# A nanobody against a YhcG N-terminal domain-containing protein

The target was a bacterial YhcG N-terminal domain-containing protein.

Target sequence: MDKRFIDIIQLIKYSRINAIKVVNTELINLYWNIGEHISKKIELAEWGDSVVSELAKYIQQNEPDIKGFSDKNLWRMKQFYEIYKGFPNLSTLLREIG

Starting nanobody, numbered sequentially along the chain: QVQLQESGGGLVQAGGSLRLSCAASGSISNIISMGWYRQAPGKQRELVAAIILGEIPAYANSVKGRFTISRDNAANTVYLQMNSLKPEDTAVYYCNVFVLDDDGEIAEYWGQGTQVTVSS

Folding the sequences together gives this model.
């Protein structure tokens, strides 16, 4: 390891790790809110099961550069919300970090 | 690519205690939730307890007040302290983790399970 550059390398590593953590926290909050929306629409019979696949296609067509909104991942967002929706402290905490 | 290692199961008399451990390794930089499910013979697998976002405990009603989930972030390990055990707690206990991978996809992983048997 070149001693002349240690401080700069540490700055790069620290900043990249922190930036990744902030982005991931915001994604989890977004995924919770999307999962809640899907869950409620299906529960109220406003959406059929095929609507989730149509949503995934619509997002891909309109936002082709973003990742994480496949049919499979949208169903995972719904699953995650439904497992934990009965714990009200979680909903409040997620809103505060978003 | 996450591996989960459970330990701490066994045989105990009613009223006794056990402590389960689950250590996570591999690509674990962003754990969303980590915790425990159980499955008794002839029953569906059910959530027992989890820690969400490393801070928020969640408990099934049947174990609330008797079980405590805790976390050691340095070891990426969660513990389930099971007190006042009852025969109906007899089940295989599975560690479960949800992670956010590098592509923004939610991934779910399961341990192999550890048997807990509570005799009357």
């Amino acid at each position: 390891m070149d001693k002349r550059f240690i401080d700069i390398i540490q700055l790069i590593k620290y900043s990249r790790i922190n930036a990744i953590k902030v982005v991931n926290t915001e994604l989890i909050n977004l995924y919770w809110n999307i999962g809640e929306h899907i869950s409620k629409k299906i529960e109220l019979a406003e959406w059929g099961d095929s609507v989730v696949s149509e949503l995934a296609k619509y997002i891909q067509q309109n936002e082709p550069d973003i990742k994480g909104f496949s049919d499979k991942n949208l169903w995972r967002m719904k699953q995650f919300y439904e497992i934990y929706k009965g714990f009200p402290n979680l909903s409040t905490l997620l809103r505060e970090i978003g | 690519q996450v591996q989960l290692q459970e330990s701490g199961g066994g045989l105990v008399q009613a009223g006794g205690s056990l402590r389960l451990s689950c250590a996570a390794s591999g690509s674990i930089s962003n754990i969303i939730s980590m915790g425990w499910y159980r499955q008794a013979p002839g029953k569906q697998r059910e959530l027992v307890a989890a820690i969400i976002l490393g801070e928020i405990p969640a408990y099934a009603n049947s174990v609330k007040g008797r079980f405590t989930i805790s976390r050691d972030n340095a070891a990426n390990t969660v513990y389930l302290q099971m007190n006042s055990l009852k025969p109906e707690d007899t089940a295989v206990y599975y560690c479960n983790v949800f992670v956010l991978d590098d592509d923004g996809e939610i991934a779910e992983y399961w341990g192999q399970g550890t048997q807990v048997t509570v005799s009357s």

All structures and effects of mutations described here were computed, not measured.

## Trial 1: A58M/Y59I

The A58M/Y59I binder was predicted to be comparable to the starting design. In CDR2, A58 had rested against target F87, and the longer methionine also reached target L90. Position 59 only grazed F87 with either side chain. Binder F98 lost contact with target F80, so gains may have been offset by losses. Neither mutation was kept.

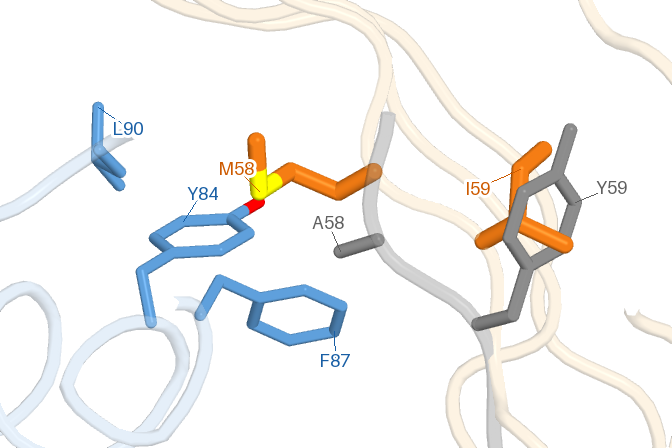
A58M/Y59I near target Y84, F87 and L90, with old side chains in gray, new ones in orange and target residues in blue. Only one of the repeated predictions is pictured each time, with dashes for its possible hydrogen bonds; only those that persist from model to model count as bonds in the text.

## Trial 2: S33R/Y59N

S33R/Y59N was predicted to bind far worse than the starting design, and no reliable pose emerged. S33 in CDR1 had lain against target Y84 and hydrogen-bonded to it. A long, charged arginine may not have fitted there, although Y59N could also have contributed.

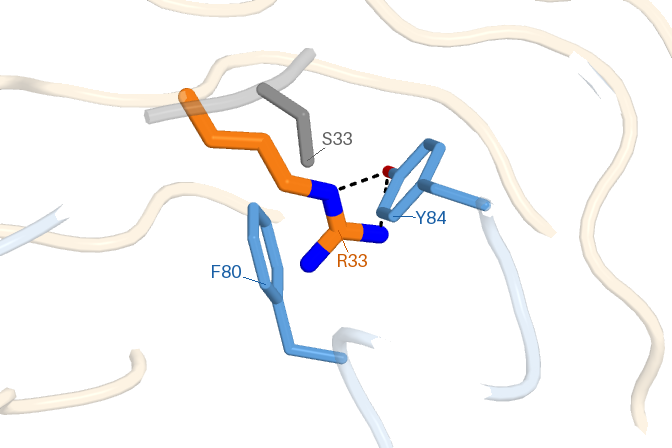
S33R beside target F80 and Y84.

## Trial 3: N30S/L53F/A58V/E105D

For N30S/L53F/A58V/E105D, the prediction was weaker binding than the starting design. Binder S30 and F53 kept their predecessors' partners, and V58 added target Y84. In CDR3, shortening E105 to aspartate removed a hydrogen bond to target S70, while binder L100 lost contact with target I28. Either loss could have mattered.

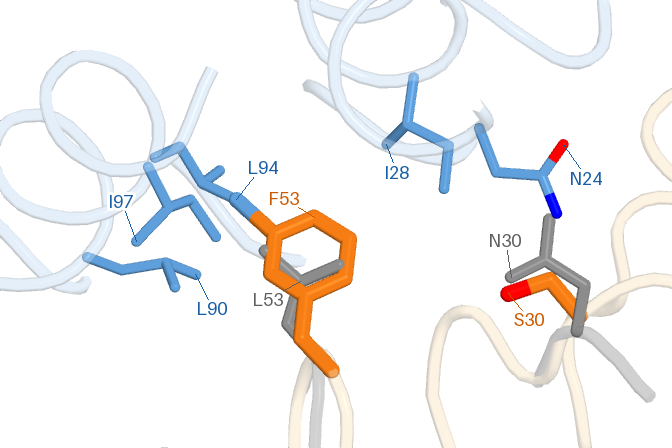
L53F and N30S with target N24, I28, L90, L94 and I97.

## Trial 4: I52Y/G104S/E105H/I106F

In the I52Y/G104S/E105H/I106F variant, the predicted interaction was greatly weakened, leaving no dependable pose. Binder I52 had contacted target Y84 and L90. The backbone of binder G104 had hydrogen-bonded to target Y31 and N73, and binder I106 had nestled against target Y31, R76 and M77. Three adjacent changes may have disrupted this closely fitted stretch of CDR3.

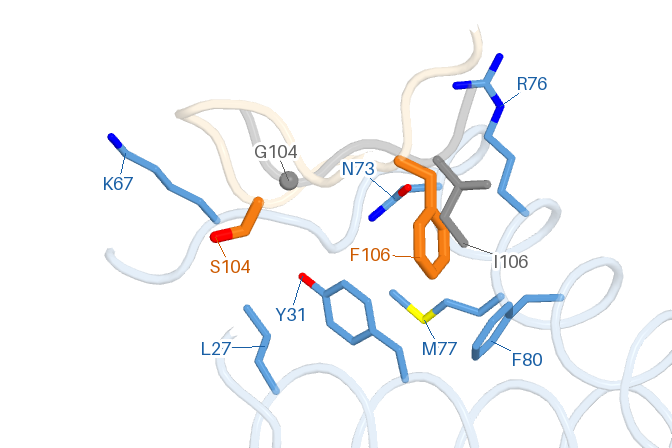
I106F and G104S among target L27, Y31, K67, N73, R76, M77 and F80.

## Trial 5: S33E/L53Y/F98I/L100G

The S33E/L53Y/F98I/L100G binder was predicted to be much weaker than the starting design and could not be placed with confidence. Binder L100 had covered target N24, L27, I28 and Y31, which glycine had no side chain to do. The other mutations altered residues facing target I28, F80, I83, Y84 and L94, so no single cause could be assigned.

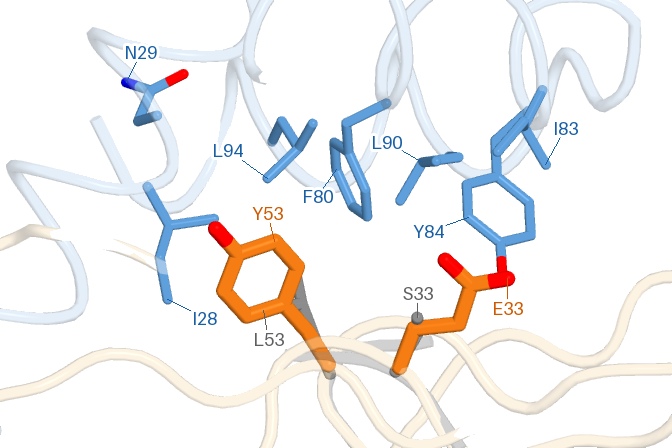
L53Y and S33E, laid onto the earlier design's pose, with target I28, N29, F80, I83, Y84, L90 and L94.

## Trial 6: S33N/I52F

S33N/I52F was expected to bind about as well as the starting design. Binder N33, still small and polar, preserved the hydrogen bond to target Y84. Binder F52 retained target Y84 and L90 and added F80, but neighboring A50 and L53 each lost a partner. The ring appeared to redistribute the packing, and the pair was not kept.

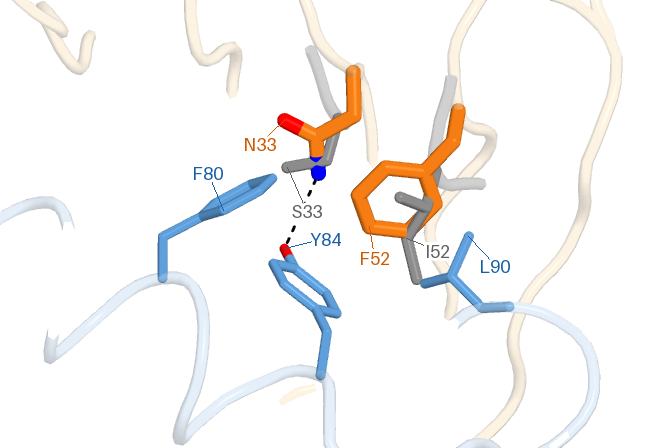
I52F and S33N against target F80, Y84 and L90.

## Trial 7: I52V/A58L/F98L/E108D

For I52V/A58L/F98L/E108D, the prediction was essentially no change. Binder V52 held the same partners as isoleucine, and L58 spread across target Y84, F87 and L90. Binder L98 gave up target I83, and the shorter D108 lost the salt bridge to target R76. The added hydrophobic contact may have compensated. The starting design remained the best so far.

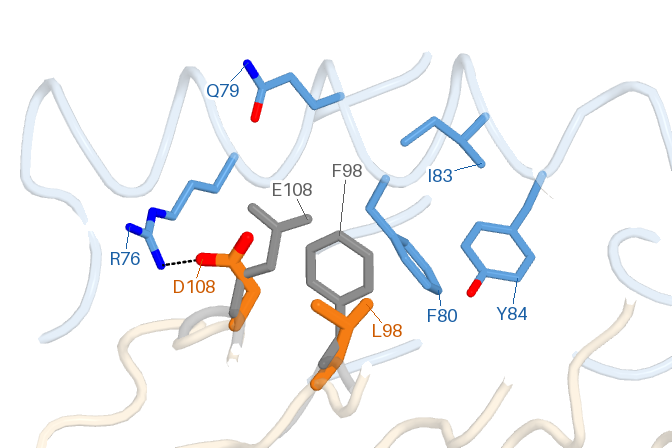
F98L and E108D with target R76, Q79, F80, I83 and Y84.

## Trial 8: E105H/E108L

In the E105H/E108L variant, the predicted interaction was weakened. Binder H105 lay against target G68 and N73 but lacked the glutamate's hydrogen bond to S70. Binder L108 could not form a salt bridge with target R76 and only brushed the surface. Removing both acids probably cost more than the new packing returned.

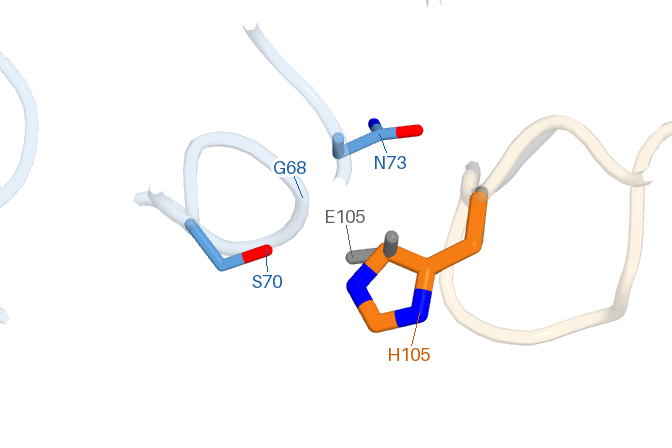
E105H near target G68, S70 and N73.

## Trial 9: I52V/G104N

The I52V/G104N binder was predicted to be stronger than the starting design. Binder N104 kept the backbone hydrogen bonds to target Y31 and N73, and its side chain took over contact with target L27 from binder L100. Nearby, binder D102 gained a backbone hydrogen bond to target K67. Because V52 kept the same partners, a better-seated CDR3 was a plausible explanation, although neither mutation was tested alone. This became the best design so far.

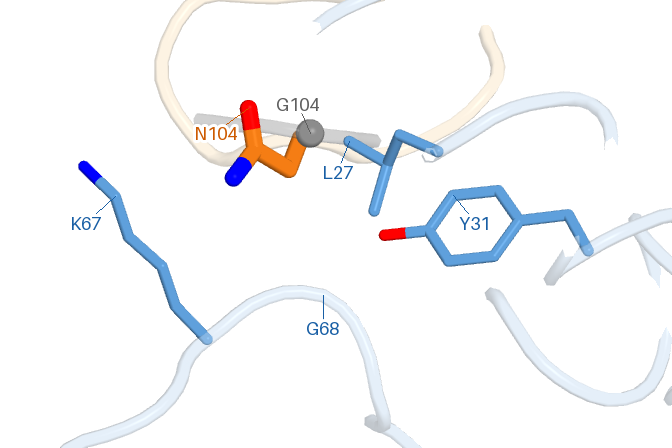
G104N with target L27, Y31, K67 and G68.

## Trial 10: I32P/N104F

I32P/N104F was predicted to bind far worse than the best design so far. In CDR1, proline kept I32's contact with target I28 but lost F80, and it may have constrained the loop. Binder F104 retained the asparagine's contacts. Binder D102 lost its hydrogen bond to target K67, while D103 gained a salt bridge there. These modest changes did not fully explain so large a drop.

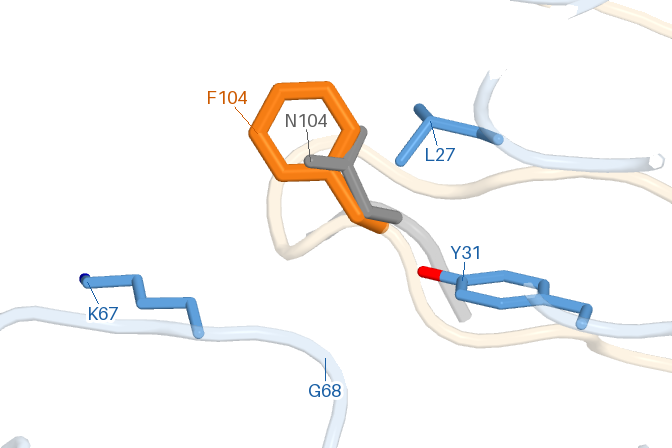
N104F with target L27, Y31, K67 and G68.

## Trial 11: D103E/I106Q

For D103E/I106Q, the prediction was poorer binding than the best design so far. Binder position 103 lost what little contact it had. Binder Q106 gave up the isoleucine's packing on target Y31, R76 and M77, and its backbone hydrogen bond moved from N73 to R76 as the pose shifted. A polar amide seemed a poor substitute on this largely nonpolar patch.

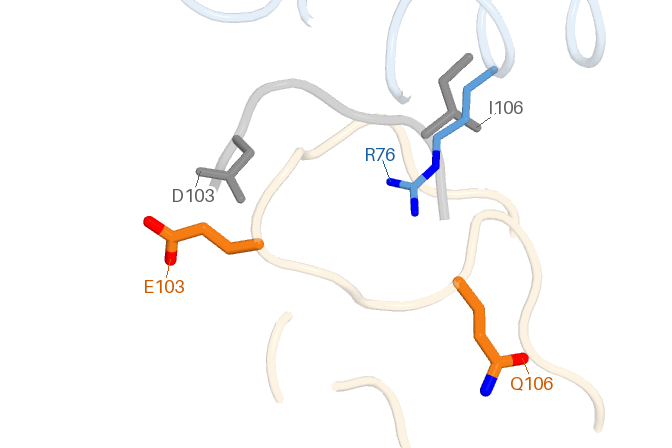
I106Q and D103E with target R76, the old binder laid onto the new pose.

## Trial 12: E55R/I56L/A58G/Y59W

In the E55R/I56L/A58G/Y59W variant, the predicted interaction was strengthened relative to the best design so far. All four mutations lay in CDR2. R55 came lightly against target L93 and I97, where glutamate had made no lasting contact, and L56 kept target L90 and L93. G58 and W59 only skimmed target F87. The contacts did not explain the gain, and all four mutations were carried forward together.

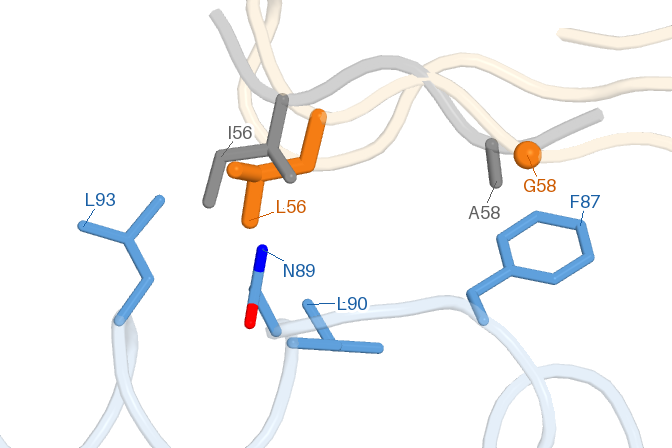
I56L and A58G beside target F87, N89, L90 and L93.

## Trial 13: L53K/R55K/L56F/E108D

The L53K/R55K/L56F/E108D binder was predicted to be weaker than the best design so far. Binder F56 lost the leucine's packing on target L90 and L93, although K55 picked up L93. Binder K53 traded light contact with target L94 and I97 for a glancing one with N24. D108 kept the salt bridge to target R76 this time, suggesting that the cost lay in CDR2's hydrophobic fit.

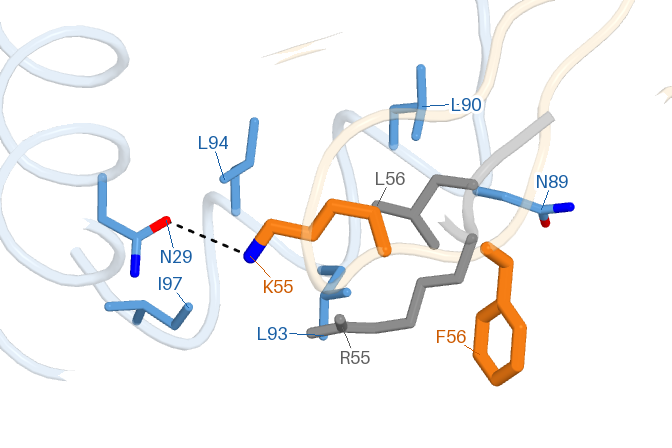
L56F and R55K with target N29, N89, L90, L93, L94 and I97.

## Trial 14: N30S/S33M/L53D/D103F

N30S/S33M/L53D/D103F was expected to bind far worse than the best design so far. Hydrogen bonds disappeared between binder position 30 and target N24, position 33 and target Y84, and the backbones of position 103 and target G68. Binder M33 touched target F80 instead, while D53, now charged near a hydrophobic surface, made no steady contact. The losses probably accumulated.

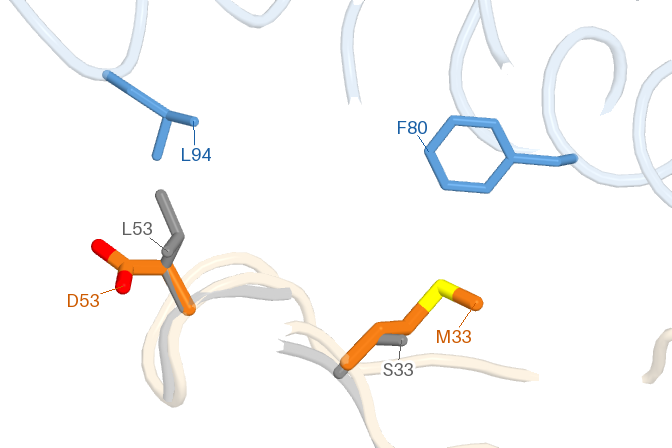
S33M and L53D with target F80 and L94, the old binder laid onto the new pose.

## Trial 15: I32F/P57A/L100F/I106D

For I32F/P57A/L100F/I106D, the prediction was much weaker binding than the best design so far. The pose shifted, and binder A57 gained a backbone hydrogen bond to target N89. Binder F32 spread onto target L27 and Y31, while F100 moved to the patch around target R76, M77 and F80 that I106 had covered. D106 retained only a backbone hydrogen bond, now to R76. The rings found many partners, but apparently at the expense of the original fit.

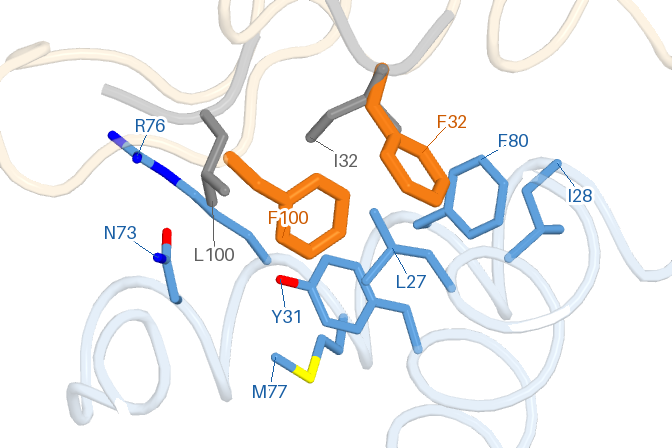
L100F and I32F with target L27, I28, Y31, N73, R76, M77 and F80, the old binder laid onto the new pose.

## Trial 16: V52I/F98E

In the V52I/F98E variant, the predicted interaction was stronger than in the best design so far. Restoring binder I52 left its partners unchanged. In CDR3, E98 gave up target I83 but still lay against F80 and Y84, and it added a salt bridge to R76 and a hydrogen bond to Y84, which binder S33 no longer made. Glutamate plausibly suited this spot because its methylenes could touch the rings while its carboxylate found polar partners. Both mutations were kept.

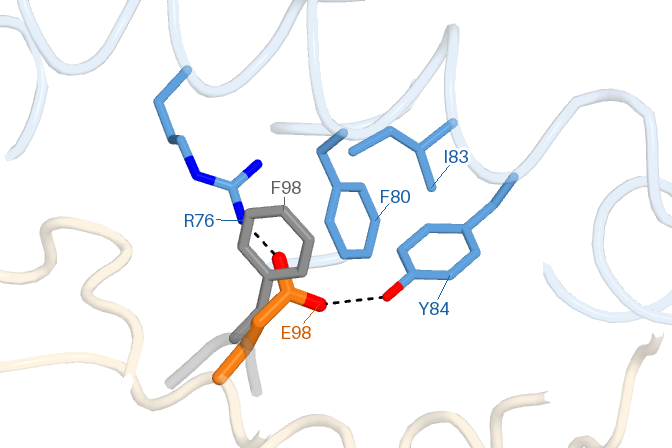
F98E among target R76, F80, I83 and Y84.

## Trial 17: G58I/W59Y

The G58I/W59Y binder was predicted to be weaker than the best design so far. Binder I58 pressed against target Y84 and F87, while position 59 remained peripheral. Binder I32 and L56 gained contacts, but E98 lost target F80 and L53 lost target T25. As with valine in trial 3, a β-branched residue at 58 may have disturbed the surrounding fit.

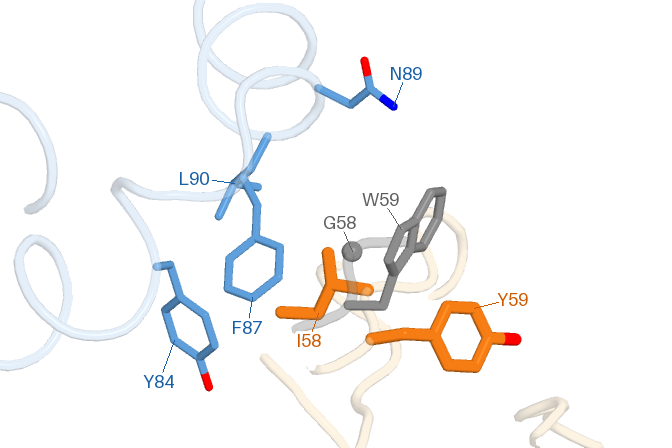
G58I/W59Y with target Y84, F87, N89 and L90.

## The final design

The best design overall came from trial 16. It carried E55R/I56L/A58G/Y59W/F98E/G104N, had a confidently modelled interface, and was predicted to bind far better than the start.

Final sequence: QVQLQESGGGLVQAGGSLRLSCAASGSISNIISMGWYRQAPGKQRELVAAIILGRLPGWANSVKGRFTISRDNAANTVYLQMNSLKPEDTAVYYCNVEVLDDDNEIAEYWGQGTQVTVSS

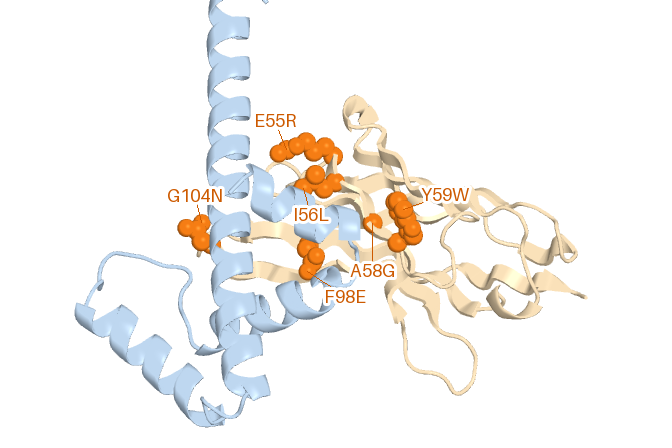
The final complex, with the target in pale blue, the binder in pale orange and side chains that differ from the start as orange spheres.

## What this target wants from a binder

The predictions favored a CDR3 with aliphatic anchors surrounded by polar contacts. Binder L100 covered target N24, L27, I28 and Y31, and I106 covered Y31, R76 and F80. Between them, the backbone of binder residues 102 to 104 hydrogen-bonded to target K67, G68, Y31 and N73, with asparagine favored at 104. Binder E105 reached target S70, and E98 and E108 both paired with target R76.

Elsewhere, the predictions favored medium-sized hydrophobic side chains: binder I32 on target I28, L53 on T25, framework L47 on Y84 and F87, I52 on Y84 and L90, and L56 on L93 and L94. Binder position 33 tolerated small polar residues, and the best design had glycine at 58.

The predictions disfavored variants that replaced binder I32, L53, L100, E105 or I106, or that placed long side chains at 33, β-branched ones at 58 or phenylalanine at 56 or 104. Mutations always came in groups, so these preferences remain inferences. Extra bulk often added contacts without improving predicted binding.